The binder covered a largely helical surface of the target, a CdiI immunity protein domain-containing protein from Pseudomonadota. Hydrophobic side chains ran along this surface, bordered by acidic residues and by a loop bearing adjacent prolines.

Target sequence: MMVPNTPLVFKRMCQNFGPDLGEFVSSWEDLSLLALHNLEISEARSLAPFIEDLLSGRYSDEDLKEFWWTMPVTTVFDSGNEVRRLLQQIREALTQPPYAEKR

Starting minibinder, 91 residues: SEEEKRYEEKKQELVSMEKIIEELAGKDAEAIKKLKMYFFLATIAVDFLKLVLEVMDEDDEAFKKAIKFGEEIYDRYAKKFLDVVEEVLNN

A model of the two together, with the target as the first chain:
């Protein structure tokens, strides 16, 4: 597995994922708001290129699972498919208002 | 605007939720954990609504979509909060 050069903002986003969220959060969309809730809008927007790279097709599910385990997270995923699904949801949020760039 | 009024109402509802948690403190540890988590998730929705109100033009069609999205999330977790309160009070 290739180790990406991970932005500090991405690591801060990862810290939002606590151990009990699955009991309380109702949807993947809600998880995307949780991921971004404490970031300045410019910080959230800065994540887009890195997330696009992770979702570029260069990384297998196993690669993404291993990568996720290197992040400061307390949420454990059983498969890289779940990591990919989460990243896809965050990407979707970043392409929608208010996060989408207005230009 | 209507959206700003509903946002302010939700902020007041959050104040009420916080007081309810304080009043029920020490009664049922599992219930308090749930109340605190649903309150937190409701506050995230309110923070999102604040961002939409601050950065988007109210004349943009996407504005209403973003407001609706945030309000639906708030309502979901506010309802879950109230359901837990009802359970505690019926015990």
């Amino acid at each position: 597995m290739m180790v990406p050069n991970t932005p500090l903002v991405f690591k801060r986003m990862c810290q939002n994922f606590g151990p009990d969220l699955g009991e309380f959060v109702s949807s993947w969309e809600d998880l995307s708001l949780l991921a971004l809730h404490n970031l300045e809008i410019s910080e959230a927007r800065s994540l887009a290129p890195f997330i696009e790279d992770l979702l570029s097709g260069r990384y297998s599910d196993e690669d993404l699972k291993e990568f996720w385990w290197t992040m400061p997270v307390t949420t454990v995923f059983d498969s890289g498919n779940e990591v990919r699904r989460l990243l896809q949801q965050i990407r979707e949020a970043l392409t929608q208002p208010p996060y989408a760039e207005k230009r | 605007s209507e959206e700003e009024k509903r946002y302010e109402e939700k902020k007041q509802e959050l104040v009420s939720m916080e007081k309810i948690i304080e009043e029920l403190a020490g009664k049922d540890a599992e219930a308090i954990k749930k109340l605190k988590m649903y309150f937190f998730l409701a506050t995230i929705a309110v923070d999102f609504l604040k961002l939409v109100l601050e950065v988007m033009d109210e004349d943009d069609e996407a504005f209403k979509k973003a407001i609706k999205f945030g309000e639906e999330i708030y309502d979901r977790y506010a309802k879950k909060f109230l359901d837990v309160v009802e359970e505690v009070l019926n015990n």

The binder's second helix stretched from target Phe24, past Leu33, Leu34 and His37, to Pro98 and Tyr99. Its third helix lay against target Glu29, Asp30 and Leu33. Each round altered the best design so far, called the parent. All structures and binding outcomes were computational predictions, and none was measured.

## Round 1: Tyr77Ser

Tyr77Ser, in the binder's third helix, made predicted affinity fall. The tyrosine had rested against target Asp30 and hydrogen-bonded to both that residue and the backbone of Ser26. Serine, probably too short to span the gap, made no lasting contact. A new hydrogen bond from binder Arg76 to target Ser26 did not compensate, and the change was dropped.

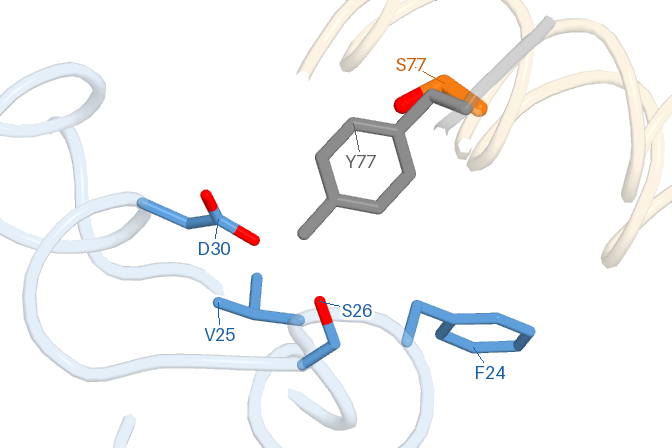
Tyr77Ser, with the old side chain gray, the new one orange, and target Phe24, Val25, Ser26 and Asp30 blue. Throughout, dashed lines are the polar contacts of just the one model drawn; the description keeps to bonds found in a majority of the models.

## Round 2: Leu51Lys

With Leu51Lys in the second helix, the modelled interaction got stronger. Leucine had touched target Pro98 and Tyr99. Lysine kept those contacts, reached target Ile41, and hydrogen-bonded to Tyr99 and the backbone of Leu36, His37 and Leu39. Its hydrocarbon stem apparently replaced leucine's packing while its amino group satisfied backbone carbonyls. This design became the parent.

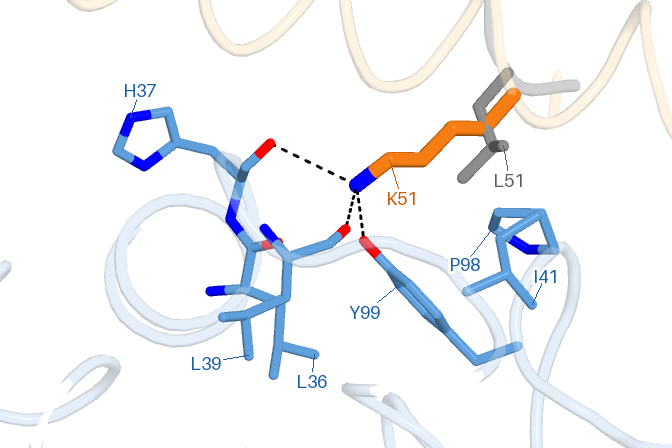
Leu51Lys with target Leu36, His37, Leu39, Ile41, Pro98 and Tyr99.

## Round 3: Tyr38Gln and Arg76Leu

Tyr38Gln in the second helix and Arg76Leu in the third left computed binding about level. Glutamine gave up the ring's contact with target Phe24, and leucine lost the salt bridge to target Asp30, while binder Tyr77 gained a hydrogen bond to target Ser26. Neither lost contact seemed essential, but the parent was retained.

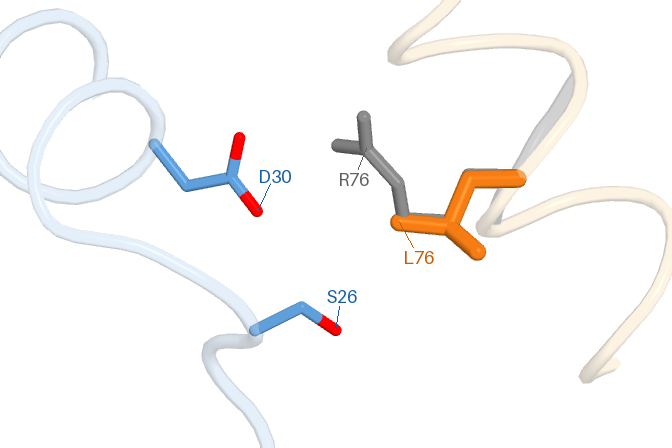
Arg76Leu with target Ser26 and Asp30.

## Round 4: Phe69Val

After Phe69Val in the third helix, predicted affinity hardly moved. Phenylalanine had lain against target Glu29 and Leu33, whereas valine only grazed Leu33. Binder Ile73 also lost that leucine, and binder Asp47 gained a hydrogen bond to target His37. The ring appeared dispensable, though the change was not kept.

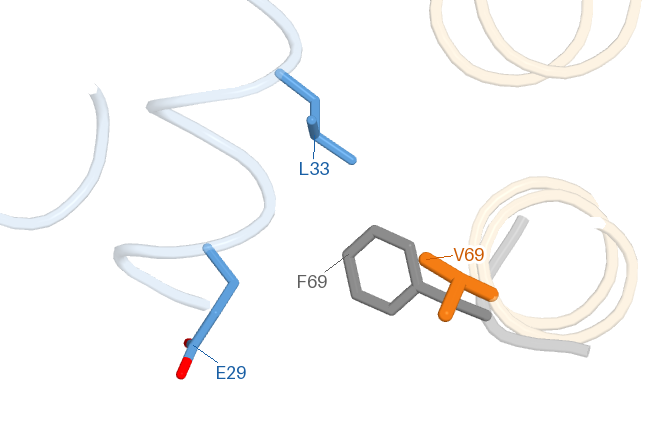
Phe69Val with target Glu29 and Leu33.

## Round 5: Glu30Asp

Glu30Asp, in the binder's second helix, made no appreciable difference to the modelled interaction. Neither acid held a steady contact with the target, so shortening the side chain while keeping its charge probably disturbed little. The parent stood.

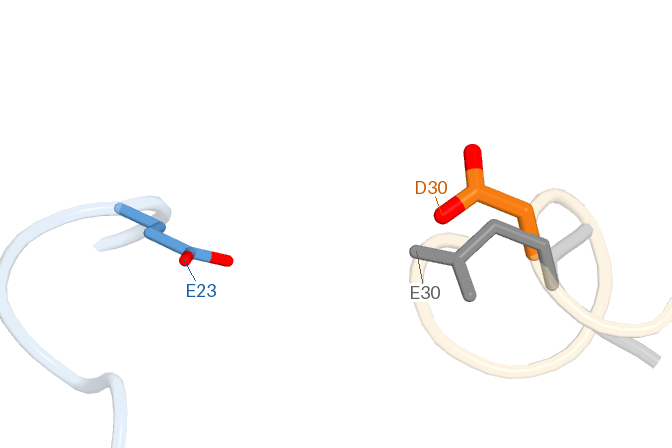
Binder Glu30Asp with target Glu23.

## Round 6: Asp28Ser

The binder loop change Asp28Ser left computed binding essentially unchanged. Neither residue engaged the target. Elsewhere, binder Phe40 slipped off target Leu34 without evident cost. The serine was not carried forward.

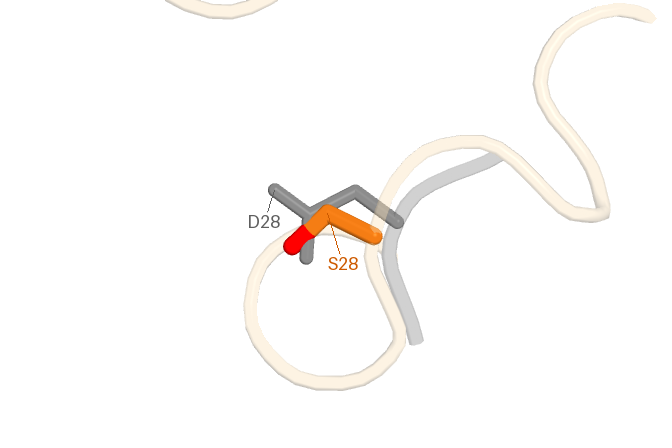
Asp28Ser, with no target residue near enough to be drawn.

## Round 7: Phe48Leu and Arg76Met

When Phe48Leu in the second helix was paired with Arg76Met in the third, predicted affinity held steady. Leucine touched target Leu33 and Pro98 as phenylalanine had, suggesting that an aromatic ring was unnecessary there. Methionine exchanged the salt bridge to target Asp30 for packing against Ser26, and binder Ile73 lost target Leu33. Neither change was adopted.

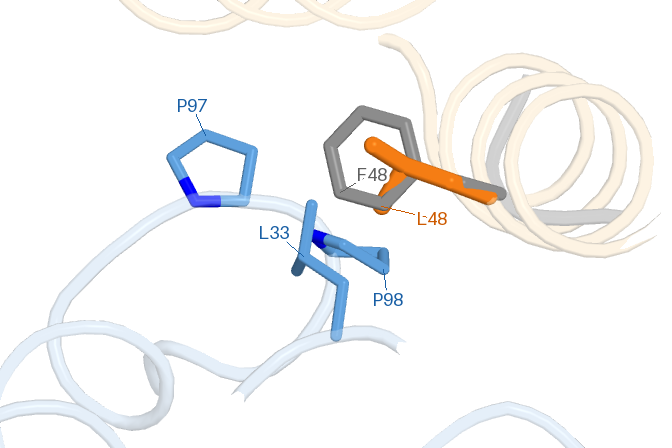
Phe48Leu with target Leu33, Pro97 and Pro98.

## Round 8: Lys51Asn

Lys51Asn, in the second helix, weakened the modelled interaction. Asparagine touched only target Ile41, forfeiting lysine's hydrogen bonds and its contacts with Pro98 and Tyr99. Polarity without reach appeared insufficient, even though binder Asp47 now bonded to target His37. Lysine stayed.

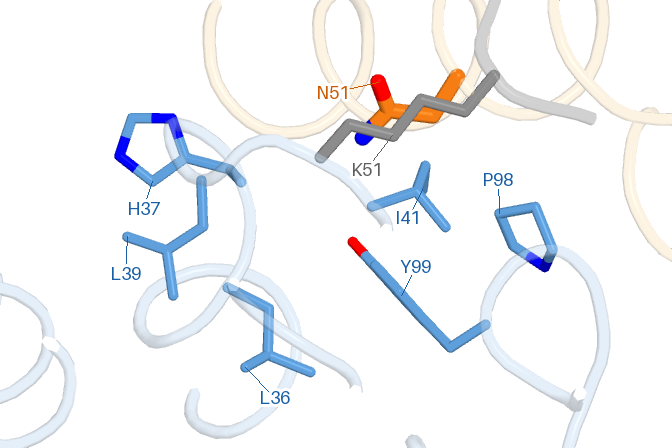
Lys51Asn with target Leu36, His37, Leu39, Ile41, Pro98 and Tyr99.

## Round 9: Ile44Trp and Ala62Leu

Ile44Trp in the second helix came with Ala62Leu in the third, and computed binding went down. Isoleucine had sat against target Leu33, Leu34 and His37. Tryptophan left Leu33, extended to Asn16 and Leu21, and hydrogen-bonded to His37. Meanwhile, binder Phe40 lost target Leu34, and binder Lys51 lost its bonds to the target backbone at Leu36 and Leu39. The new leucine touched target Pro97 just as alanine had. The pair was rejected, and this round alone could not apportion the loss.

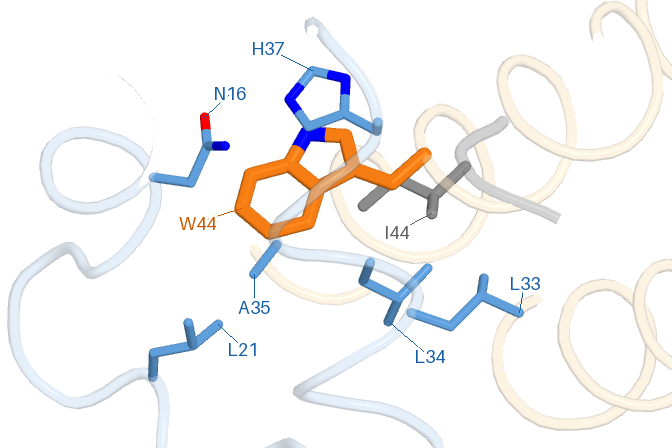
Ile44Trp with target Asn16, Leu21, Leu33, Leu34, Ala35 and His37.

## Round 10: Ile44Trp

With Ile44Trp alone, predicted affinity fell. The indole again gained target Asn16, Leu21 and a hydrogen bond to His37 at the expense of Leu33. Binder Phe40 and Ile73 lost target Leu34 and Leu33, respectively. The bulky ring probably disrupted neighbouring packing that was worth more than its own new contacts, and the parent was kept.

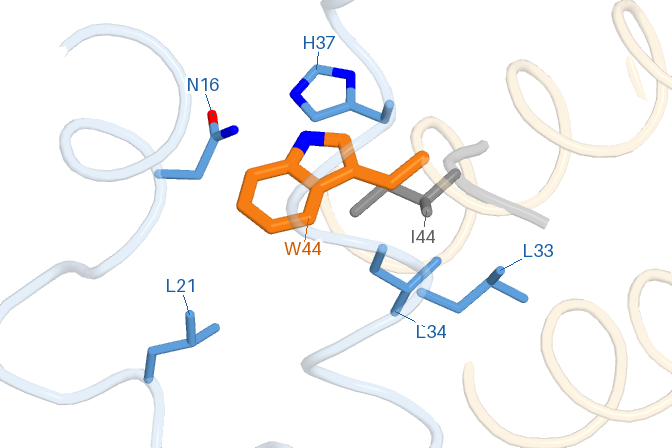
Ile44Trp with target Asn16, Leu21, Leu33, Leu34 and His37.

## Round 11: Phe40Lys and Tyr77Ile

Phe40Lys in the second helix and Tyr77Ile in the third made the modelled interaction much weaker. Phenylalanine had covered target Leu34 and His37, and tyrosine had bonded to target Ser26 and Asp30, but neither replacement held any contact. Binder Lys51 also lost part of its network. The missing tyrosine was a likely cause, as in round 1, and a charge beside target Leu34 may have added to the cost. Both changes were discarded.

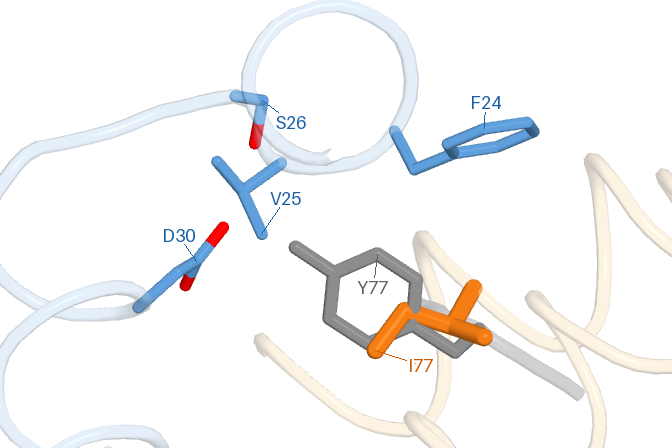
Tyr77Ile with target Phe24, Val25, Ser26 and Asp30.

## Round 12: Phe40Val and Leu41Phe

The adjacent second-helix changes Phe40Val and Leu41Phe sent computed binding down. Valine lost the ring's contacts with target Leu34 and His37. At binder position 41, phenylalanine kept target Val25 and added Leu21, Asp30 and Leu34, but let go of Phe24. Shifting the bulk along the helix seemed to fit the surface less well, although neither change was tested alone. The parent remained.

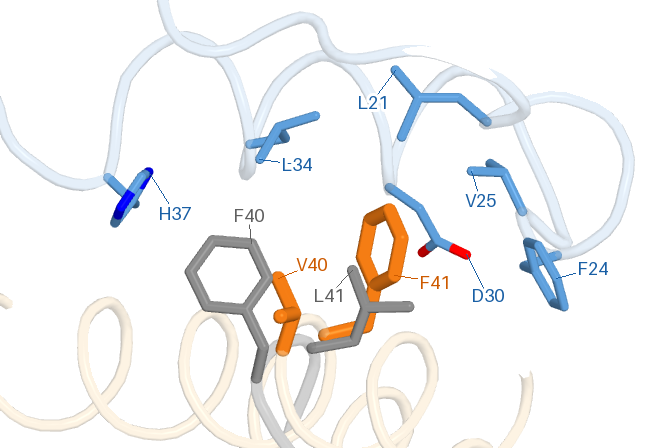
Leu41Phe and Phe40Val with target Leu21, Phe24, Val25, Asp30, Leu34 and His37.

## Round 13: Lys33Asn and Lys51Phe

With Lys33Asn and Lys51Phe, both in the second helix, predicted affinity fell sharply. Asparagine lost the salt bridge to target Asp20 and only brushed Phe24. Phenylalanine preserved packing against target Ile41, Pro98 and Tyr99 but could form none of lysine's hydrogen bonds. Removing polar anchors at both ends of the interface plausibly explained the size of the drop, and the pair was set aside.

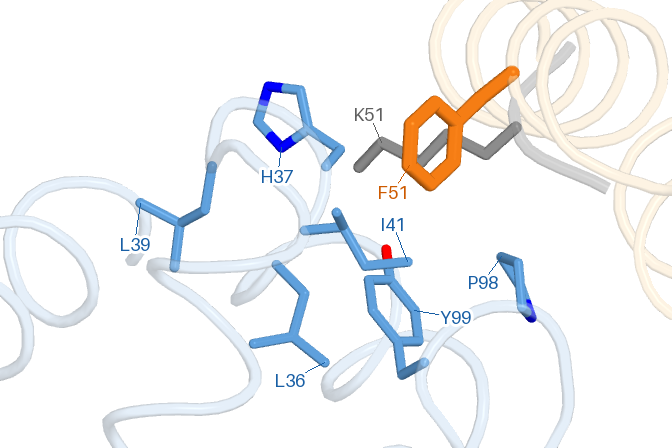
Lys51Phe with target Leu36, His37, Leu39, Ile41, Pro98 and Tyr99.

## Round 14: Phe48Ile and Tyr77Phe

Phe48Ile in the second helix and Tyr77Phe in the third drove computed binding far down. The complex could not be placed reliably, so no new contacts were available to explain the result. Phenylalanine lacked the hydroxyl with which tyrosine had bonded to target Ser26 and Asp30, and branched isoleucine may have fitted poorly by target Leu33 and Pro98, but both ideas were conjecture. Neither change was kept.

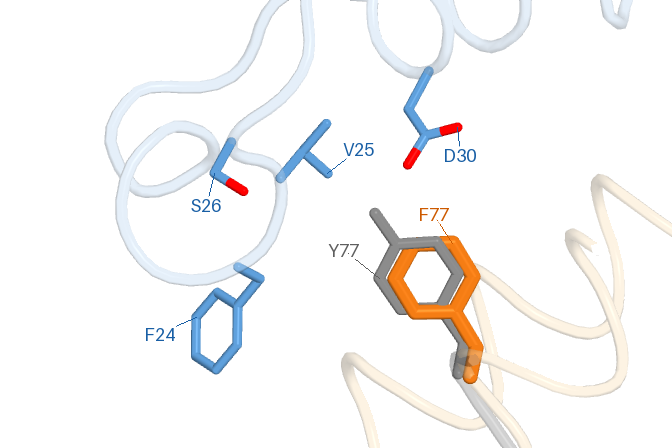
Tyr77Phe with target Phe24, Val25, Ser26 and Asp30.

## Round 15: Val52Ile and Val55Asp

After Val52Ile and Val55Asp, near the end of the second helix, the modelled interaction was about as strong as before. Both valines had touched target Pro98. Isoleucine still did, while aspartate made only glancing contact with target Lys102. Binder Leu41 lost target Phe24, and binder Lys51 lost its bonds to target Leu36 and Leu39. The contacts did not explain why this cost so little. The parent was unchanged.

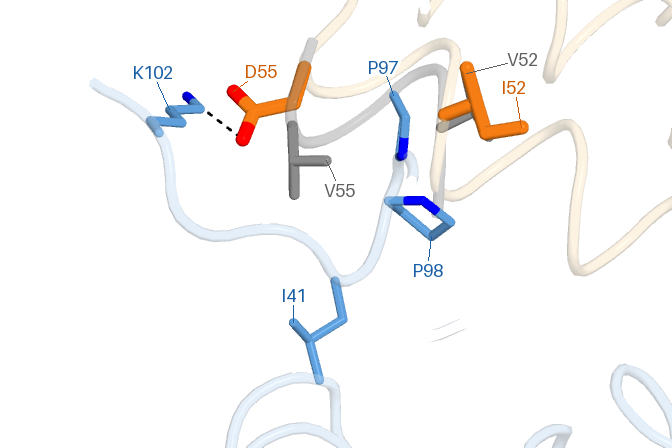
Val55Asp and Val52Ile with target Ile41, Pro97, Pro98 and Lys102.

## Round 16: Met37Asn and Ile44Val

Met37Asn and Ile44Val were combined in the second helix, and predicted affinity rose. Each kept its predecessor's partners: target Phe24 for asparagine, and target Leu33, Leu34 and His37 for valine. Binder Asp47 gained packing and a hydrogen bond with target His37, and binder Lys33 settled against target Asp20, although binder Ile73 lost target Leu33. Smaller side chains may have let the helix seat better, but similar gains had appeared in rejected designs, so the cause was uncertain. Both changes entered the parent.

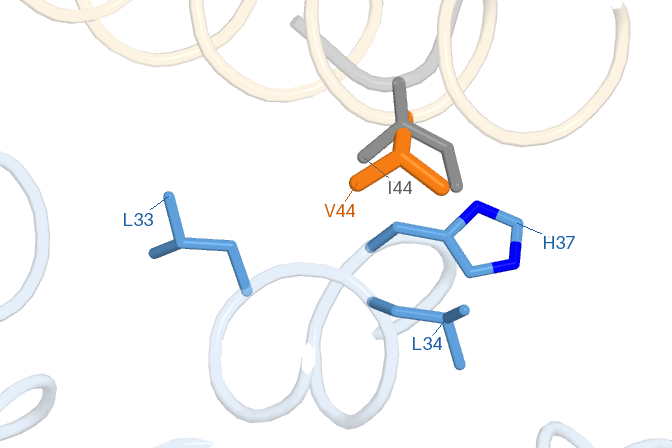
Ile44Val with target Leu33, Leu34 and His37.

## Round 17: Phe40Val and Lys80Ser

With Phe40Val in the second helix and Lys80Ser in the third, computed binding went up. Valine merely skimmed target Leu34, where phenylalanine had covered Leu34 and His37, and serine lost lysine's faint contact with target Ser26. New packing appeared nearby, as binder Leu41, Arg76 and Tyr77 met target Leu21, Ser26 and Val25, respectively. Trimming perhaps let these neighbours approach more closely. Since Phe40Val had a different partner and parent in round 12, neither change could take sole credit. The pair was carried forward.

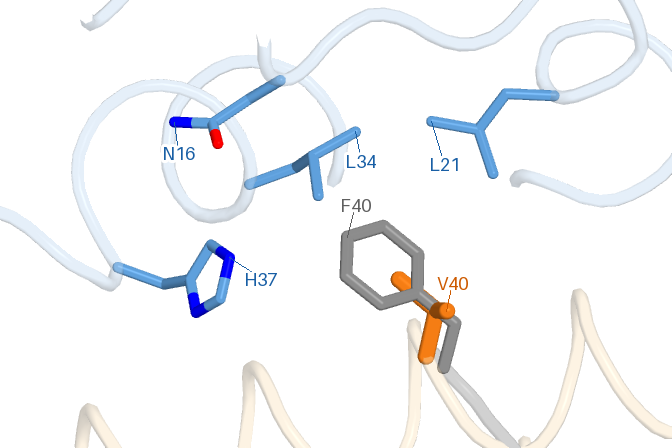
Phe40Val with target Asn16, Leu21, Leu34 and His37.

## Round 18: Tyr38Trp and Lys51Pro

Tyr38Trp and Lys51Pro, both in the second helix, left the modelled interaction far weaker. Tryptophan lay against target Phe24 as tyrosine had. Proline touched target Ile41 and Pro98 but lost Tyr99 and all of lysine's hydrogen bonds, and binder Lys33, Val55 and Tyr77 each lost some packing. Proline was the likelier cause, since it also lacked a backbone NH and could have distorted the helix. The pair was rejected.

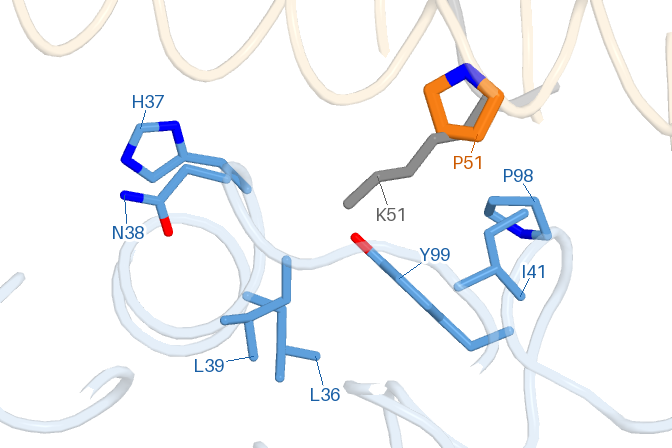
Lys51Pro with target Leu36, His37, Asn38, Leu39, Ile41, Pro98 and Tyr99.

## The resulting design

The best design came from round 17 and carried Met37Asn, Phe40Val, Ile44Val, Leu51Lys and Lys80Ser. Its interface was modelled with confidence, and its predicted affinity was far above that of the start.

Final sequence: SEEEKRYEEKKQELVSMEKIIEELAGKDAEAIKKLKNYFVLATVAVDFLKKVLEVMDEDDEAFKKAIKFGEEIYDRYAKSFLDVVEEVLNN

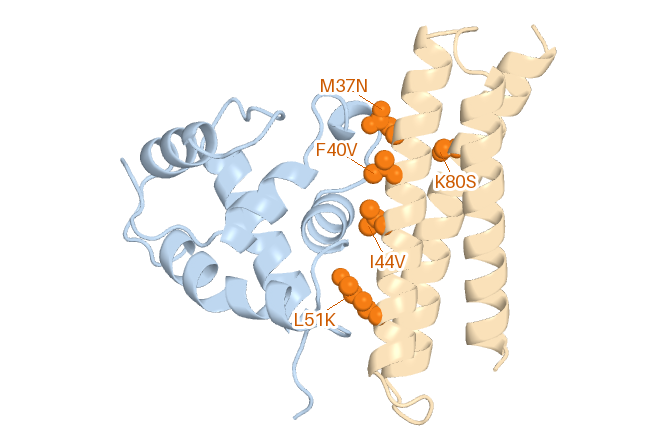
The final complex, with the target pale blue, the binder pale orange, and side chains that differ from the start as orange spheres.

The predictions favored a hydrophobic stripe secured by polar anchors. At binder position 51 they preferred lysine, long enough to lie against target Pro98 and Tyr99 while donating hydrogen bonds to the backbone around His37. At position 77 they preferred tyrosine, bridging target Ser26 and Asp30. Every design that replaced either anchor had lower predicted affinity.

Along the stripe, the favored binder residues were moderate in size: Leu41 against target Phe24 and Val25, Val44 against target Leu33, Leu34 and His37, and phenylalanine or leucine at position 48. Smaller residues at binder positions 37 and 44, then 40 and 80, were favored as pairs. Binder Lys33 supplied a salt bridge to target Asp20, though its worth was never isolated, while positions 38, 52, 55, 69 and 76 tolerated substitution.

The predictions argued against tryptophan at position 44, a short or nonpolar residue at 51, and loss of the tyrosine at 77. Lysine at 40, phenylalanine at 41 and isoleucine at 48 were also suspect, although each was seen only alongside another change.